Side-chain replacements in a minibinder against a LysR family regulator

The target is a LysR family transcriptional regulator from Acidaminococcus, possibly a single domain of it.

Target sequence: MEKDLVETFLTIAKVNNISEASRVLYVSQATVSYRLKQLERQVGAQLVLRQQGSRGTQLTPNGKRLLPLAQSWLSVNMAFENFQPQE

Starting binder: SELIEAIAKALEQAMEFVFERNPRESAEREQEIKKAIEKIKESEGKDFETLSQELEQLESLLKQSGKNSGINLFLAFLQQLKSKVAKAISQ

Predicted structure:
């Protein structure tokens, strides 16, 4: 799981809206959707419900199960950044 | 160390994600993987070479498991973690 995919997923989960997630991340909505699809392929399950022309974005049961792992992976990335020598 | 604690936590979460709702894996295999993760926790980051060796042992255990998307995800996660450790070794 790459850091960008994980950050994108966690942002979607936090704001419950793909358009808002794209603004928070400073990328296009197409990029947000692409990253989400890539993570879903790696996991082998749908993580976010894509429904209705209405707004709100909801996590699937598998998306909710992935939250602790996604948060932990981001913490590992941060721990390495704080530990690695600067070049 | 914070780094070892973060790594151990992430490995535990990956194991739980893979095995929680996947009864196809034997309980014996799951227990071997739990022991390998506990060994990493107990190392407390003595050095990156030791951590790299422990991650390779864990990878070997996972490769002996049956094929499914959960195991493949865990292996992909582990491979990225090994890459970060290798960079840290090279300083």
């Amino acid at each position: 799981m790459e850091k960008d995919l994980v950050e994108t997923f966690l942002t979607i989960a936090k704001v419950n809206n793909i358009s808002e997630a794209s603004r928070v991340l400073y990328v296009s909505q197409a990029t947000v959707s692409y990253r989400l699809k890539q993570l879903e392929r790696q996991v082998g399950a749908q993580l976010v419900l894509r429904q209705q022309g209405s707004r709100g974005t909801q996590l699937t049961p598998n998306g909710k199960r992935l939250l602790p792992l996604a948060q932990s992976w981001l913490s590992v990335n941060m721990a390495f950044e704080n530990f690695q020598p600067q070049e | 160390s914070e780094l070892i604690e973060a790594i151990a936590k992430a490995l535990e979460q990956a194991m739980e994600f893979v095995f929680e709702r996947n009864p196809r894996e034997s309980a014996e295999r799951e227990q071997e993987i739990k022991k390998a993760i506990e060994k990493i926790k107990e190392s407390e980051g003595k050095d990156f070479e030791t951590l790299s060796q422990e991650l390779e042992q864990l990878e070997s255990l996972l490769k002996q498991s049956g094929k499914n998307s959960g195991i493949n995800l865990f292996l992909a996660f582990l491979q990225q973690l090994k890459s970060k450790v290798a960079k840290a070794i090279s300083q």

All structures and outcomes here are computed predictions rather than measurements, and real binding may differ.

The first mutant changes the binder from A to K at position 10, G to M at position 70 and L to F at position 73. A10 rests on target S72, G70 has no steady partner, and L73 touches target M1, Q42 and V43. The short version: likely much worse binding. No reliable complex emerges, so blame cannot be assigned. The starting design remains the baseline, the best design so far.

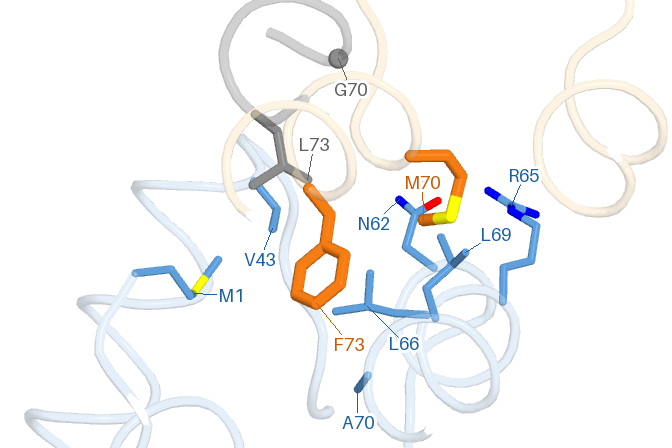
L to F at 73 and G to M at 70 near target V43, L66 and L69, with old side chains gray, new ones orange and target residues blue. The close-ups each come from a single predicted structure, whose polar contacts are dashed; the text goes by what most predictions agree on, which may be fewer bonds.

Next come Q to R at position 80 and K to W at position 84. Q80 touches target M1 and W73, while K84 lies against target W73 and F80 and hydrogen-bonds to N77. The predicted outcome for binding is a decline. The arginine only grazes the target, and the tryptophan meets W73, V76, N77 and F80 without that hydrogen bond. Binder L81 also loses target F80, and these losses may outweigh the added contacts.

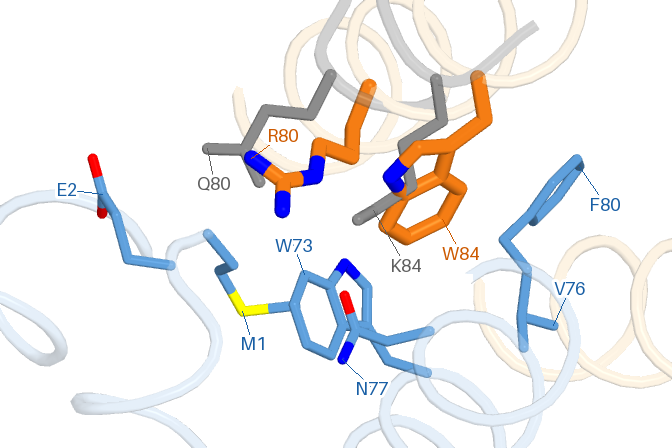
K to W at 84 and Q to R at 80 near target W73, N77 and F80.

Another mutant carries only A to K at position 10, where alanine sits against target S72. In that event, affinity will probably decrease sharply. No dependable binding arrangement is found, suggesting that a long, charged side chain fits poorly here. This replacement alone could account for the first mutant's result.

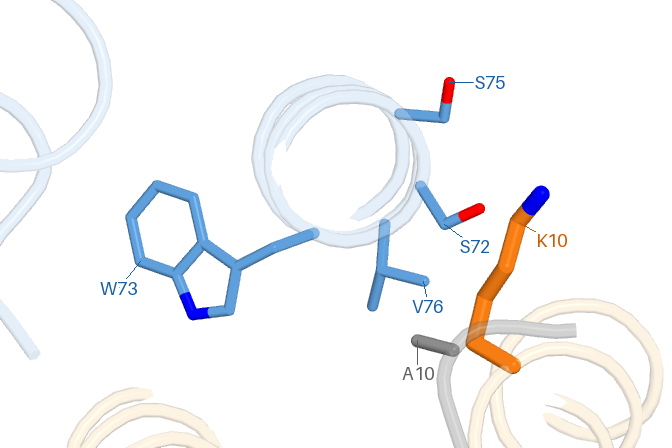
A to K at 10 near target S72, W73 and V76.

L to F at position 3 is paired with Q to W at position 13. L3 touches target A79, F80 and F83, and Q13 touches target P68 and L69. With this pair, predicted affinity falls steeply. The binder cannot be placed with confidence, perhaps because one or both rings are too bulky.

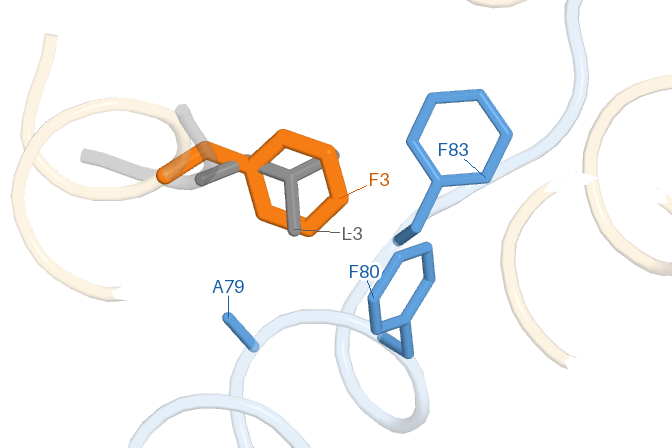
L to F at 3 near target A79, F80 and F83.

The next mutant has A to M at position 14 and A to L at position 76. A14 touches target L69, and A76 has no consistent contact. Predicted outcome: a gain of affinity. The methionine keeps L69, the leucine reaches target Q42, and binder Q13 gains a hydrogen bond to target S72, although binder L3 loses target F83. Longer nonpolar side chains plausibly fill space that alanine leaves empty. Neither is tested alone, and both enter the baseline.

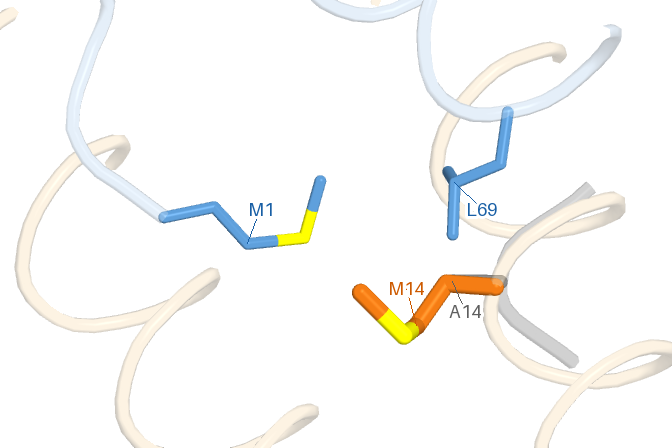
A to M at 14 near target M1 and L69.

F to L at position 17 replaces a ring lying against target V43, R65 and L66. In short, binding is likely worse. The leucine retains only R65, including a backbone hydrogen bond, so it seems too small to span this patch in the present orientation.

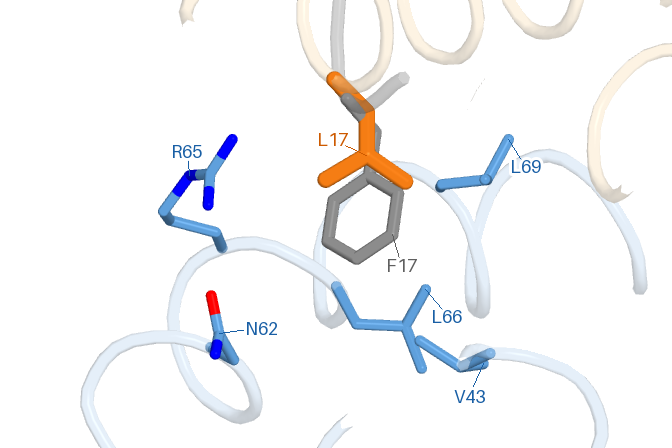
F to L at 17 near target V43, R65 and L66.

The binder now receives L to K at position 73 and F to Y at position 77. L73 contacts target M1, Q42 and V43, and F77 contacts target W73. The expected result is a large decline in binding. No credible complex forms, possibly because this greasy surface poorly accommodates a charge, a hydroxyl or both.

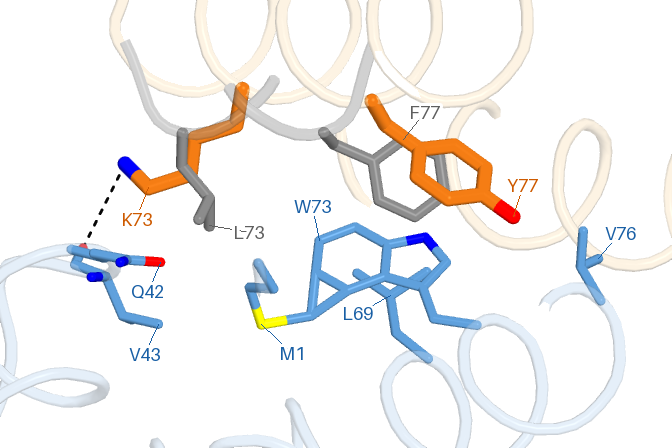
L to K at 73 and F to Y at 77 near target V43 and W73.

Another mutant combines S to P at position 69, L to F at position 73 and A to I at position 88. S69 skims target V43 and G44, L73 touches target M1, Q42 and V43, and A88 just reaches target F80. Given these replacements, affinity will probably increase. The binder shifts on the target. Its proline meets target A45 and N62, its phenylalanine lies among target M1, V43, L66, L69, A70 and W73, and its isoleucine covers target F80 and F83. Binder N72 gains a hydrogen bond to the backbone of target V43, while the first helix gives up some contacts. Fuller nonpolar packing along the fourth helix may explain the gain, though no replacement is isolated. All three join the baseline.

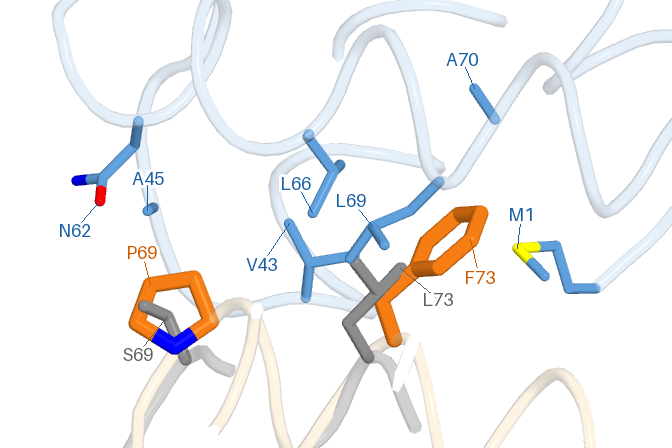
L to F at 73 and S to P at 69 near target A45, N62 and L66, with the old binder overlaid on the new pose.

Next are L to F at position 3 and L to M at position 81. L3 touches target A79, F80 and F83, and L81 touches target F80. With these, modelled affinity falls. Both keep their partners and the methionine adds target V76, so the contacts do not explain the loss.

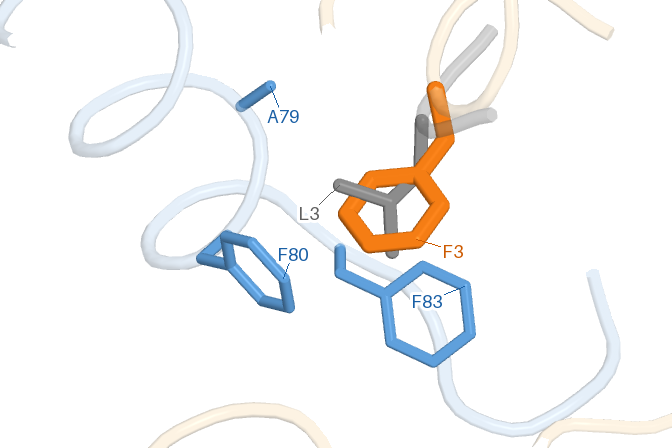
L to F at 3 beside target A79, F80 and F83.

A to H at position 10 comes with Q to I at position 80. The old residues touch target S72 and W73, respectively. Predicted outcome: a large loss of affinity. Yet the histidine hydrogen-bonds to S72 and touches target W73 and V76, and the isoleucine meets target E2 and W73. The contacts offer no clear cause, though crowding at position 10 would fit the lysine result.

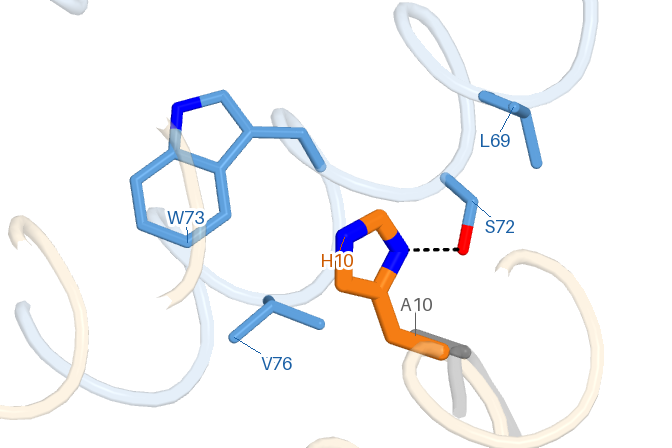
A to H at 10 near target S72, W73 and V76.

The next mutant has F to L at position 73, F to V at position 77 and K to P at position 84. F73 fills the patch around target L66 and L69, F77 touches target W73 and V76, and K84 touches target F80. In brief, binding is likely far worse. No trustworthy placement is found. Smaller side chains may leave cavities, and a proline within the helix may distort it.

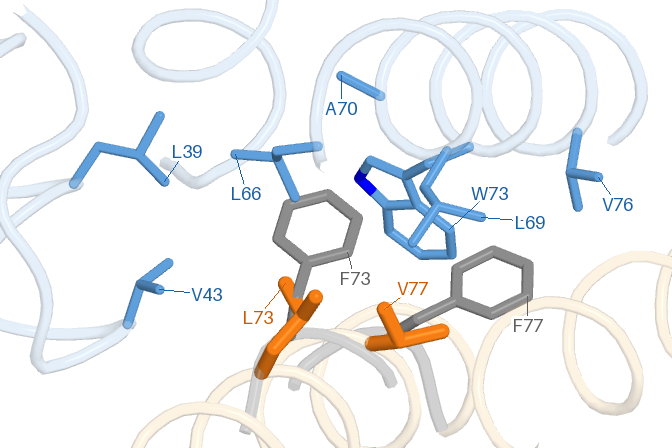
F to L at 73 and F to V at 77 near target L66, L69 and W73.

The binder then takes I to L at position 7, F to Y at position 48 and L to I at position 81. I7 and L81 touch target F80, and F48 touches target F83. The computed outcome is a decline in binding. Positions 48 and 81 keep their partners, but L7 merely brushes target V76. Binder A10 loses target S72, and binder R21 approaches the like-charged target R65. Looser packing and repulsion could both contribute.

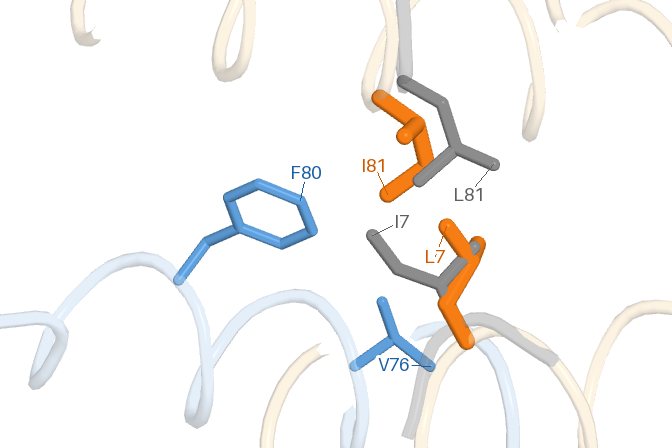
L to I at 81 and I to L at 7 near target V76 and F80.

Another mutant brings L to D at position 3, M to E at position 14 and L to Y at position 81. Both leucines touch target F80, with L3 also on A79 and F83, and M14 touches target L69 and W73. In this case, affinity will probably drop greatly. No convincing complex appears, plausibly because burying acidic groups against nonpolar side chains is costly.

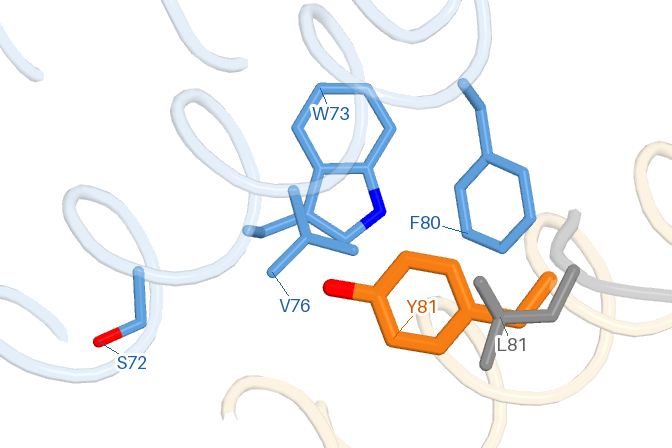
L to Y at 81 near target W73, V76 and F80.

L to H at position 81 exchanges a residue resting on target F80. With it, expected affinity falls. The histidine touches target W73, V76 and F80, but its polar ring probably suits these hydrophobic neighbours less well than leucine does.

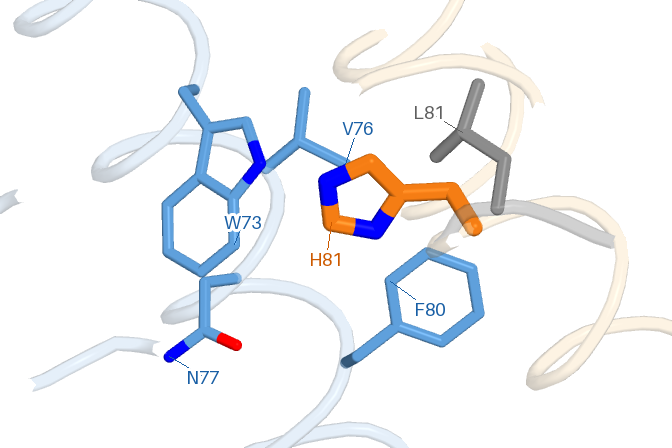
L to H at 81 near target W73, V76 and F80.

Next come L to F at position 3, F to L at position 17 and F to H at position 48. L3 touches target A79, F80 and F83, F17 now lies on target P68 and L69, and F48 touches target F83. Predicted outcome: a large loss of affinity. Position 17 keeps its partners, but F3 loses A79 and H48 scarcely reaches F83. Poorer coverage of that end of the target may be responsible.

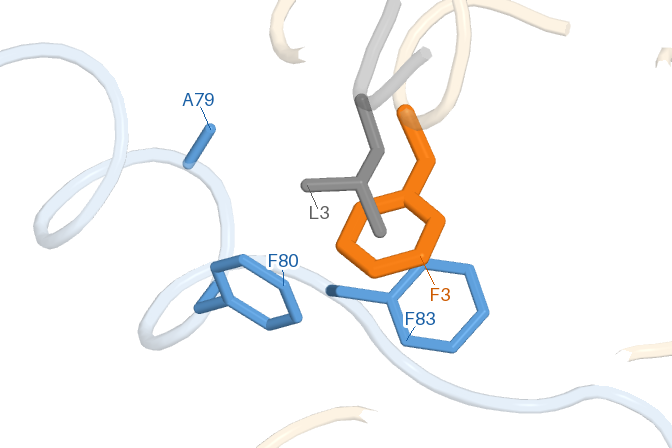
L to F at 3 with target A79, F80 and F83.

P to N at position 69 replaces the proline touching target A45 and N62. The short version: likely much worse binding. The asparagine only skims target V43 and G44, binder N72 loses its hydrogen bond to V43, and binder R21 nears target R65. Proline's rigid ring may hold this part of the helix in a favorable position.

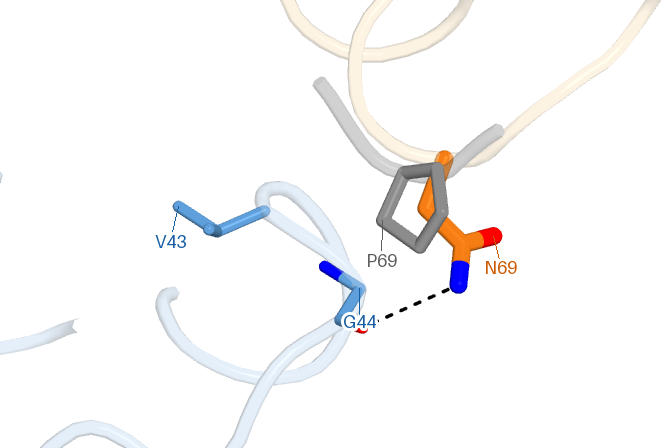
P to N at 69 near target V43 and G44, with the old binder overlaid on the new pose.

The binder is changed from F to H at position 17, where the ring touches target P68 and L69. The predicted outcome for binding is an improvement. The histidine keeps P68, while binder V18 picks up L69. A smaller, more polar ring may suit this spot since the binder's shift, leaving room for the valine. The replacement is kept.

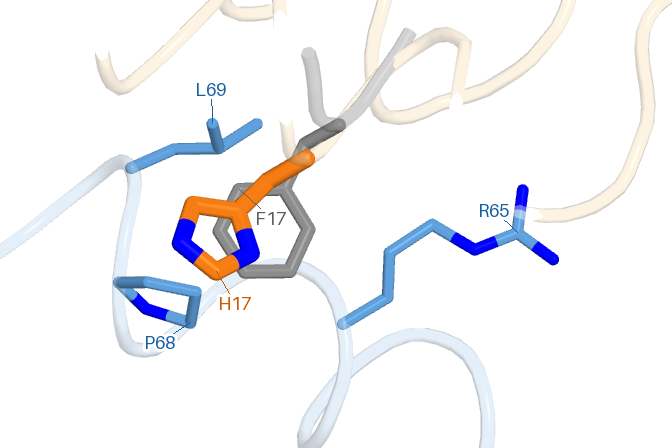
F to H at 17 near target R65, P68 and L69.

This mutant is the best design overall, with M14, H17, P69, F73, L76 and I88 as its differences from the start. It is predicted to bind far better than the starting binder, and its interface is modelled with confidence.

Final binder: SELIEAIAKALEQMMEHVFERNPRESAEREQEIKKAIEKIKESEGKDFETLSQELEQLESLLKQSGKNPGINFFLLFLQQLKSKVAKIISQ

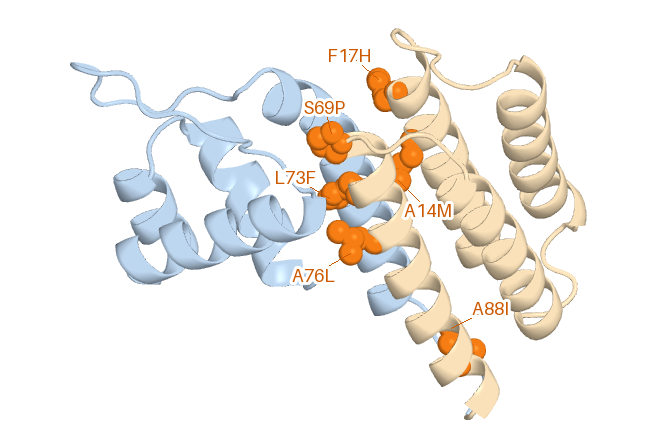
The whole final complex, with the target pale blue, the binder pale orange and the side chains that differ from the start as orange spheres.

The predictions favor a mostly nonpolar face built from the binder's first and fourth helices. At one end, they favor an aromatic F73 among target V43, L66, L69 and W73, supported by hydrophobic binder residues M14, L76 and F77, with proline at binder position 69. At the other, aliphatic L3, I7, L81, V85 and I88, together with aromatic F48, cover target F80 and F83. Binder position 10 does best as a small alanine, and position 17 prefers histidine to phenylalanine in the final orientation. Binder Q13 and N72 supply hydrogen bonds to target S72 and the V43 backbone.

The predictions disfavor lysine at binder position 10, asparagine at 69, histidine at 81 and, in the earlier orientation, leucine at 17, each tested alone. Combined mutants argue less directly against phenylalanine at 3, charges at 3, 14 or 73, smaller side chains at 73 and 77, and proline at 84. Touching more of the target does not by itself improve predicted binding: the size and polarity of each side chain also appear to matter.